# Editing a minibinder against a DUF615 protein

The target is a DUF615 domain-containing protein from Betaproteobacteria.

Target sequence: MIRQVTPQEAKPSKSQRKRAMNHLQDLGEALVTLRDNEFARVKLPERLRDAVVACRLIKAHEAKRRQLQYVGRVMRELDETEFRSVLLQLQKFRPVTVSKANEATPSTSSQTSMFPQAGEKTL

Starting binder: SEAERRLRRLLAENERLLERSAAEGLSPDAAYIVVMHVFGSRVSAGEWRAMERNREAFVRRLAAAAQ

Co-folded model of the target and the binder:
Amino acid sequence: MIRQVTPQEAKPSKSQRKRAMNHLQDLGEALVTLRDNEFARVKLPERLRDAVVACRLIKAHEAKRRQLQYVGRVMRELDETEFRSVLLQLQKFRPVTVSKANEATPSTSSQTSMFPQAGEKTL
Amino acid sequence: SEAERRLRRLLAENERLLERSAAEGLSPDAAYIVVMHVFGSRVSAGEWRAMERNREAFVRRLAAAAQ
Repeated sequence: MIRQVTPQEAKPSKSQRKRAMNHLQDLGEALVTLRDNEFARVKLPERLRDAVVACRLIKAHEAKRRQLQYVGRVMRELDETEFRSVLLQLQKFRPVTVSKANEATPSTSSQTSMFPQAGEKTL
Repeated sequence: SEAERRLRRLLAENERLLERSAAEGLSPDAAYIVVMHVFGSRVSAGEWRAMERNREAFVRRLAAAAQ
């Protein structure tokens, strides 16, 4: 059976992208919630550090959540070396785990995600 | 087939990255998050599942070696 052998979906699915972004958001949240003495010991790429510091200063929940999403986007832009260095330092203070629950994608309800369903846009 | 060769290359690359990351002191989970970061936007859903099974096998090998 010789048919054209196309890659199984050359592009990641929507579900894959959501899981990848969820991991980045979890890591970003860990950085944002480090205690001050812990955060002082972490060396971050400048653009990531600036985004995290801005997020740590925000008190309003919705604004902080939006800034945390930005932190996740900055983290996605890190190269392998930068990303690995961040994880090496973070794991000294917070567990860094791959959650099996992310496979199941519990989607609904009041859970806040990096893609808010009740979007604040368009009125 | 070309799809099989591509998958073998991807798995070999992610195993090298896992090993390198573990050698530098990352936990097995953190090392696999690095793999997902490097390859996650470049792979199909099937390839992603293969990489996740590879992580599970890798973790089992580490647990067996520690005993």

Every structure and outcome here comes from prediction, not from measurement.

## Ile33Leu/Ser41Phe

What does Ile33Leu/Ser41Phe do to the starting binder?

It is predicted to be helpful and becomes the baseline. In binder helix 2, Leu33 keeps target Val98 but trades Phe83 and Leu87 for His23. Loop residue Ser41 only grazes target Pro12, whereas the phenyl ring lies against Arg17, Ala20, Met21 and Arg76. Either edit could supply the gain.

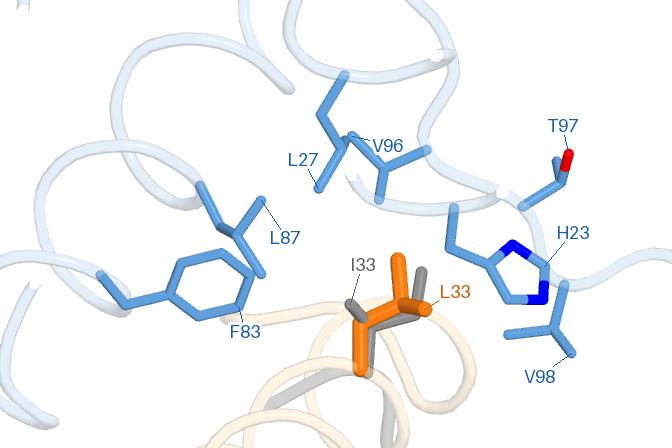
Ile33Leu near target His23, Phe83, Leu87 and Val98, with the old side chain gray, the new one orange and target residues blue. These views use one predicted model apiece and draw its polar contacts as dashes; some don't hold up in repeat predictions, and the text doesn't count them.

## Gly25Val/Arg55Glu

How does Gly25Val/Arg55Glu fare?

The predicted effect is strongly negative, so the baseline stays. Val25 keeps the loop's backbone hydrogen bond to target Gln91, and Glu55 removes a like charge near target Lys100, yet the binder shifts. The loop may need glycine's flexibility, though neither edit is tested alone.

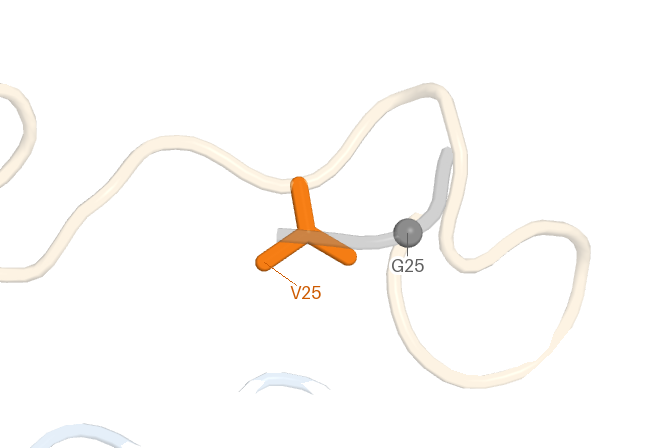
Gly25Val, with the old binder overlaid on the new pose and no target residue nearby.

## Glu56Arg

What comes of reversing a charge with Glu56Arg?

It is predicted to be harmless but brings no gain, and is not kept. Binder helix 3 loses a salt bridge to target Lys100, which therefore seems dispensable.

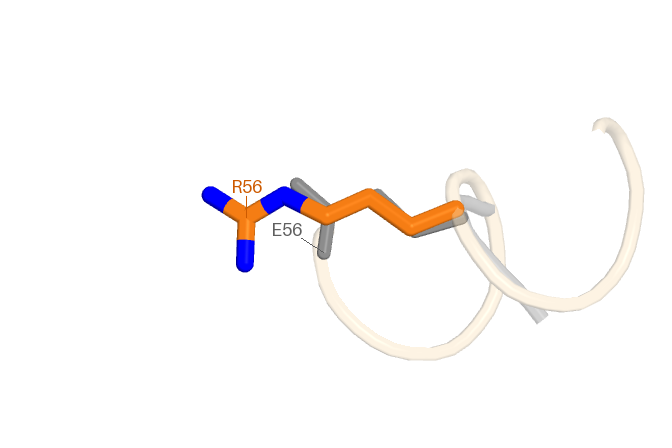
Glu56Arg, with the binders overlaid and no target residue close enough to draw.

## Leu17Tyr/Asp29Ile/Glu52Gln

Does Leu17Tyr/Asp29Ile/Glu52Gln change the prediction?

This mutant is far less likely to bind, by the model, and is dropped. Tyr17 adds a hydrogen bond to target Glu80, but nonpolar Ile29 cannot make aspartate's bond to the backbone of target Val98. Binder position 52 stays marginal, and the pose moves. The lost bond is one possible cause.

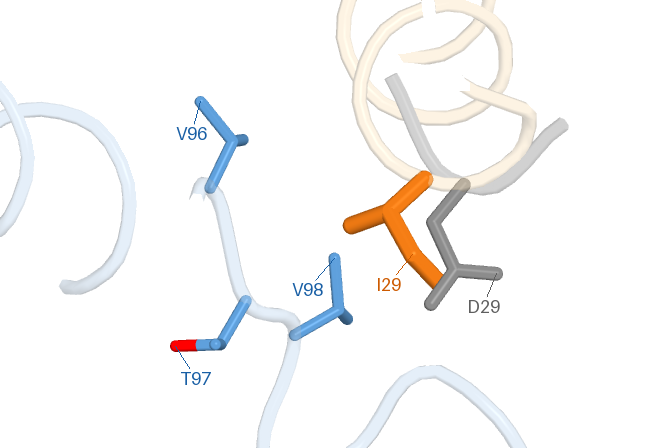
Asp29Ile beside target Val96, Thr97 and Val98, with the binders overlaid.

## Asp29Gln/Phe41Leu

What happens with Asp29Gln/Phe41Leu?

Predicted binding is about the same, and the baseline stands. Gln29, still polar, retains the bond to the backbone of target Val98. The smaller Leu41 keeps target Arg17 and Ala20, gives up Met21 and Arg76, and picks up Pro12.

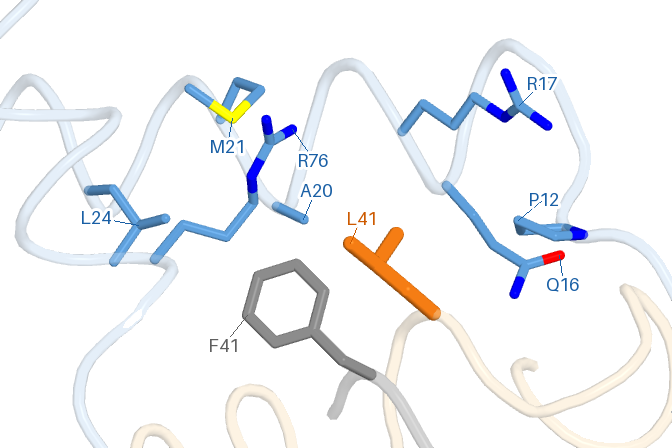
Phe41Leu among target Pro12, Arg17, Ala20, Met21 and Arg76.

## Glu24Tyr/Leu33Ser/Trp48His

How does the binder respond to Glu24Tyr/Leu33Ser/Trp48His?

These edits are predicted to be very harmful and are discarded. In the baseline, Glu24 pairs with target Arg84, Leu33 meets target His23 and Val98, and Trp48 rests on target Gln16. The mutant cannot be placed reliably, so its contacts are unknown. Small, polar Ser33 may leave a gap in the interface.

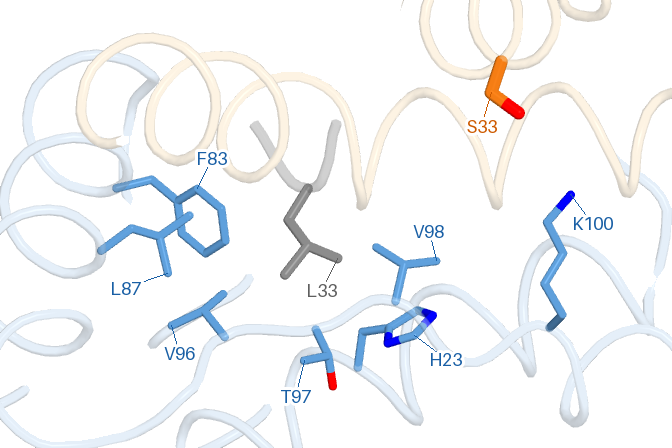
Leu33Ser, laid onto the earlier pose, near target His23, Phe83, Leu87 and Val98.

## Ala30Met/Arg42Phe

What about the hydrophobic pair Ala30Met/Arg42Phe?

The predicted effect is neutral, and neither edit is kept. Met30 reaches beyond target Val96 to Leu87 and Gln91, while Phe42 only brushes target Ala10 and Pro12. Binder Asp29 loses its bond to target Val98, and binder Tyr32 and Leu33 their packing there, so gains and losses may cancel.

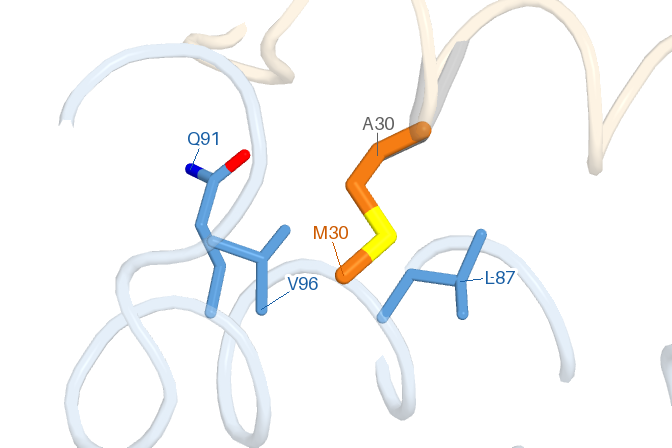
Ala30Met beside target Leu87, Gln91 and Val96.

## Leu17Ser

What does Leu17Ser do in binder helix 1?

It is predicted to strengthen binding and becomes the baseline. Leucine merely leans on target Glu80, whereas serine hydrogen-bonds to it and adds a backbone hydrogen bond with target Arg84. Binder Val34 now reaches Glu80 too, although binder Glu24 loses its salt bridge to Arg84. A small polar residue seems to suit this charged patch.

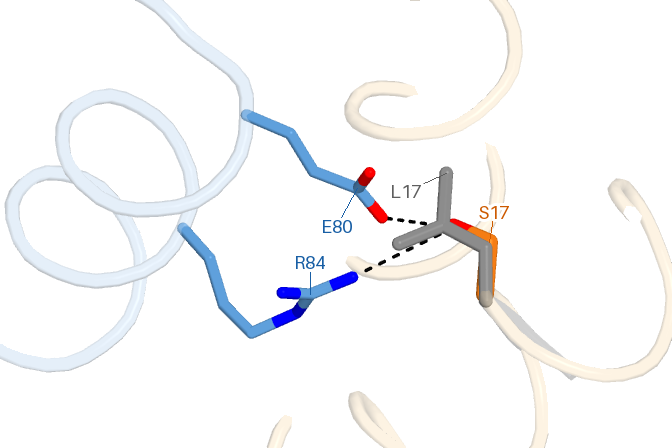
Leu17Ser beside target Glu80 and Arg84, with the binders overlaid.

## Leu33Phe/Glu56Gln

How does Leu33Phe/Glu56Gln compare?

It is predicted to weaken binding greatly and is dropped. Phe33 keeps target His23 but exchanges Leu27 and Val98 for Ala101, and binder Leu26 parts from target Arg84. Binder position 56 has no lasting contact before or after, so a poorly fitting ring is the likelier cause.

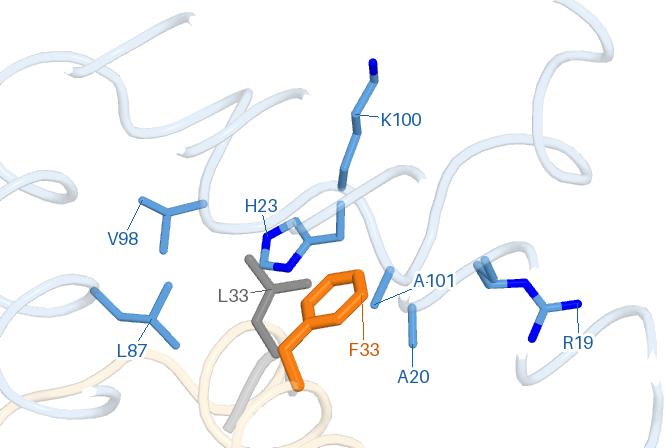
Leu33Phe near target His23, Val98 and Ala101.

## Arg6Lys/Asp29Gln/Arg42Gln

What follows from Arg6Lys/Asp29Gln/Arg42Gln?

The predicted effect is negative, so the baseline remains. Both binder arginines only skim target Ala10, and their replacements hold nothing. This time Gln29 leaves target Thr97 and Val98 for Asn102, and binder Leu33 also loses Val98. Glutamine appears to be an unreliable substitute for aspartate.

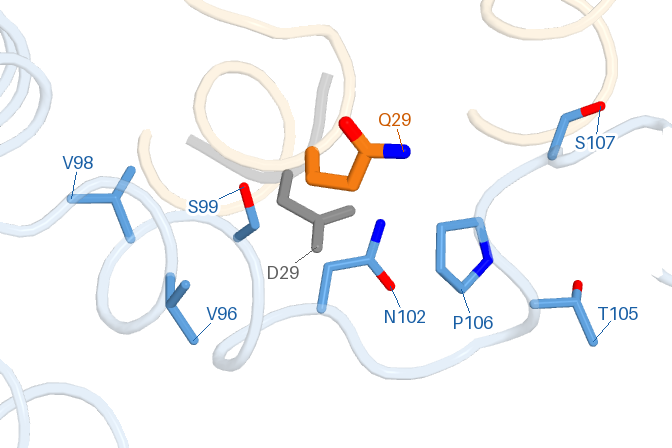
Asp29Gln near target Val96, Val98 and Asn102.

## Met36Ala

Does Met36Ala make a difference?

It is predicted to be harmful and is not kept. From binder helix 2, methionine reaches target Ala20 and His23. Alanine reaches neither, which suggests that the longer nonpolar chain supplies useful packing.

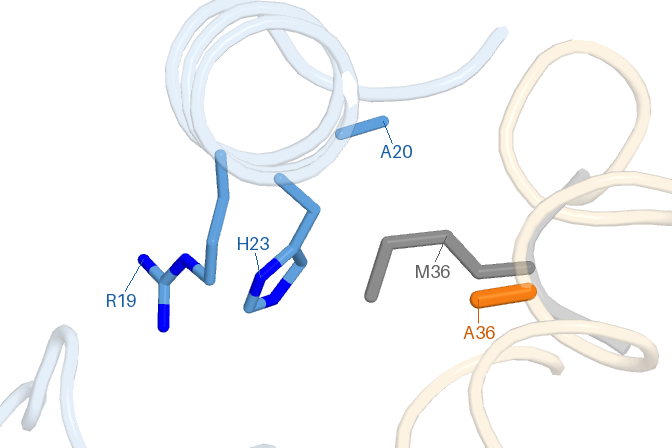
Met36Ala opposite target Arg19, Ala20 and His23.

## Pro28Leu

And Pro28Leu, at the start of binder helix 2?

By the model, this mutant is less likely to bind, so proline stays. Neither residue has a stable target contact, so contacts do not explain the result. Proline may help shape the turn into the helix.

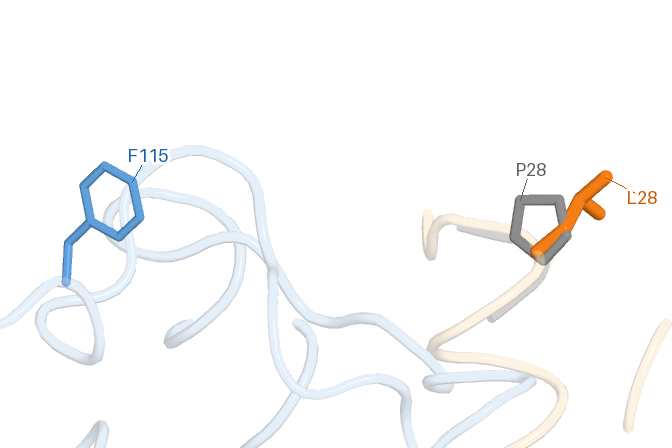
Pro28Leu, shown with target Phe115.

## Asn14Gln/Val38Thr/Glu56Arg

What is the effect of Asn14Gln/Val38Thr/Glu56Arg?

The predicted effect is positive, and all three edits join the baseline. Gln14 stays off the interface, and Arg56, neutral alone earlier, only grazes target Thr105. Thr38 sits against target Glu80 as valine does, while binder Arg20 loses its salt bridge there. A hydroxyl may suit that acidic neighbor, but the contacts offer no clear explanation.

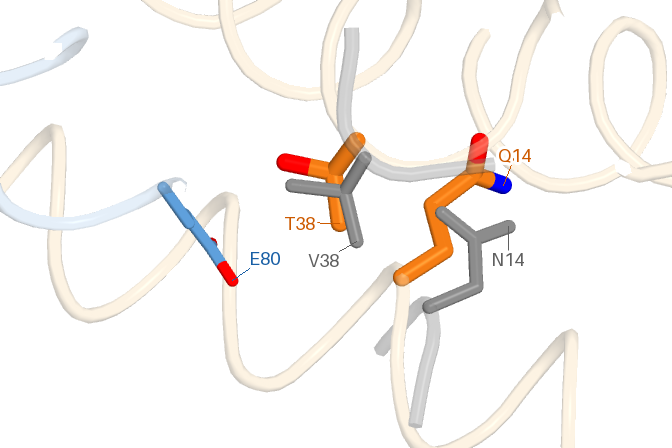
Val38Thr and Asn14Gln, shown with target Glu80.

## Glu24Asp/Ala30Lys/Trp48Tyr

Where does Glu24Asp/Ala30Lys/Trp48Tyr lead?

Binding is predicted to weaken sharply, and the mutant is set aside. Asp24 settles against target Arg84 and Leu88, and Tyr48 keeps target Gln16. Lys30, however, meets target Gln91 instead of Leu87 and Val96, and binder Ser17 loses its bonds to target Arg84. A charge facing the nonpolar Leu87 and Val96 may be partly responsible.

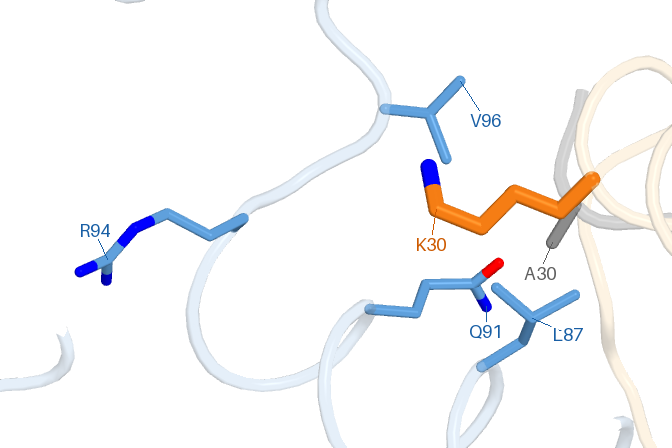
Ala30Lys among target Leu87, Gln91, Arg94 and Val96.

## Phe41Asp

What if Phe41Asp puts a charge in the binder's loop?

The edit is predicted to be harmless, without a gain, so the baseline stays. Asp41 gives up the ring's packing on target Arg17, Ala20, Met21, Leu24 and Arg76. New contacts, from binder Tyr32 to target Arg19 and binder Leu33 to target Leu87, may compensate, or the ring may matter less than its contacts suggest.

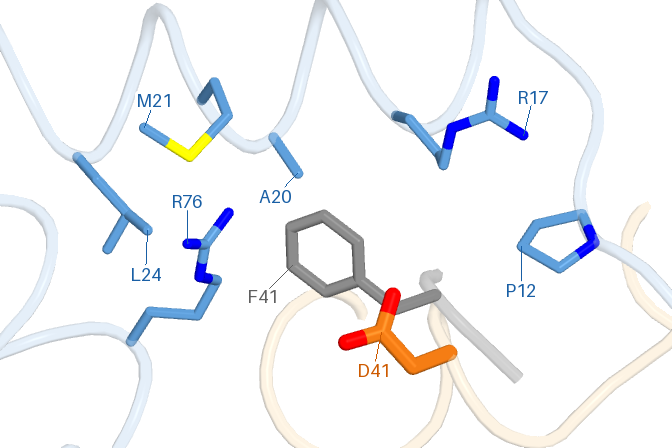
Phe41Asp near target Pro12, Arg17, Ala20, Met21, Leu24 and Arg76.

## Asp29Met

How does Asp29Met turn out?

It is predicted to be harmful and is dropped. Methionine lies against target Val96 and Thr97 but loses the hydrogen bond to the Val98 backbone. Binder Tyr32 and Leu33 also let go of Val98, suggesting that aspartate helps hold this target loop.

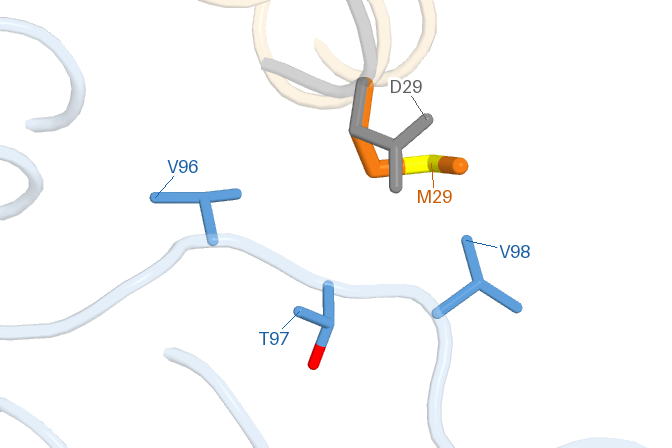
Asp29Met beside target Val96, Thr97 and Val98.

## Asn14Gln/Leu17Ser/Ile33Leu/Val38Thr/Ser41Phe/Glu56Arg

Which design is best overall?

The baseline carrying these six edits is, and by the model it is far more likely to bind than the starting binder.

Final binder: SEAERRLRRLLAEQERSLERSAAEGLSPDAAYLVVMHTFGFRVSAGEWRAMERNRRAFVRRLAAAAQ

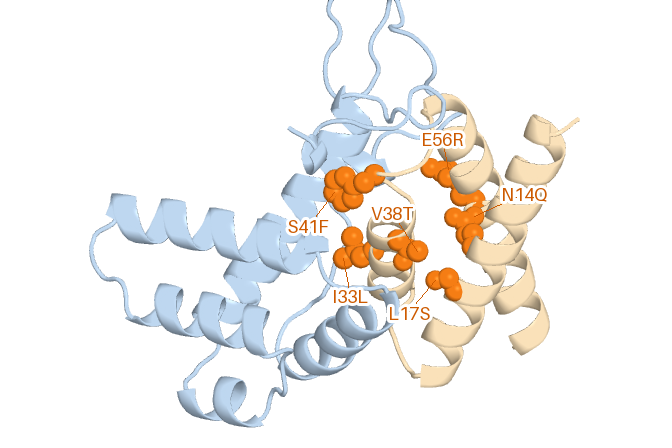
The final complex, with the target pale blue, the binder pale orange and the edited side chains as orange spheres.

What does this target want from a binder?

The predictions favor a nonpolar face on binder helix 2: Ala30 against target Leu87 and Val96, Leu33 against target His23, Leu27 and Val98, and Met36 against target Ala20 and His23. They also favor small polar residues, with Asp29 bonding to the backbone of target Val98, Ser17 facing target Glu80 and Arg84, and possibly Thr38 beside Glu80. Binder Leu26, Val34 and His37 contact the region around target Phe83 and Arg84 but are untested. Binder position 41 tolerates quite different side chains.

In the binder, the predictions argue against a nonpolar residue at 29, alanine at 36 and leucine at 28. Less certainly, since the edits come in groups, they also disfavor serine or phenylalanine at 33, lysine at 30 and valine at 25.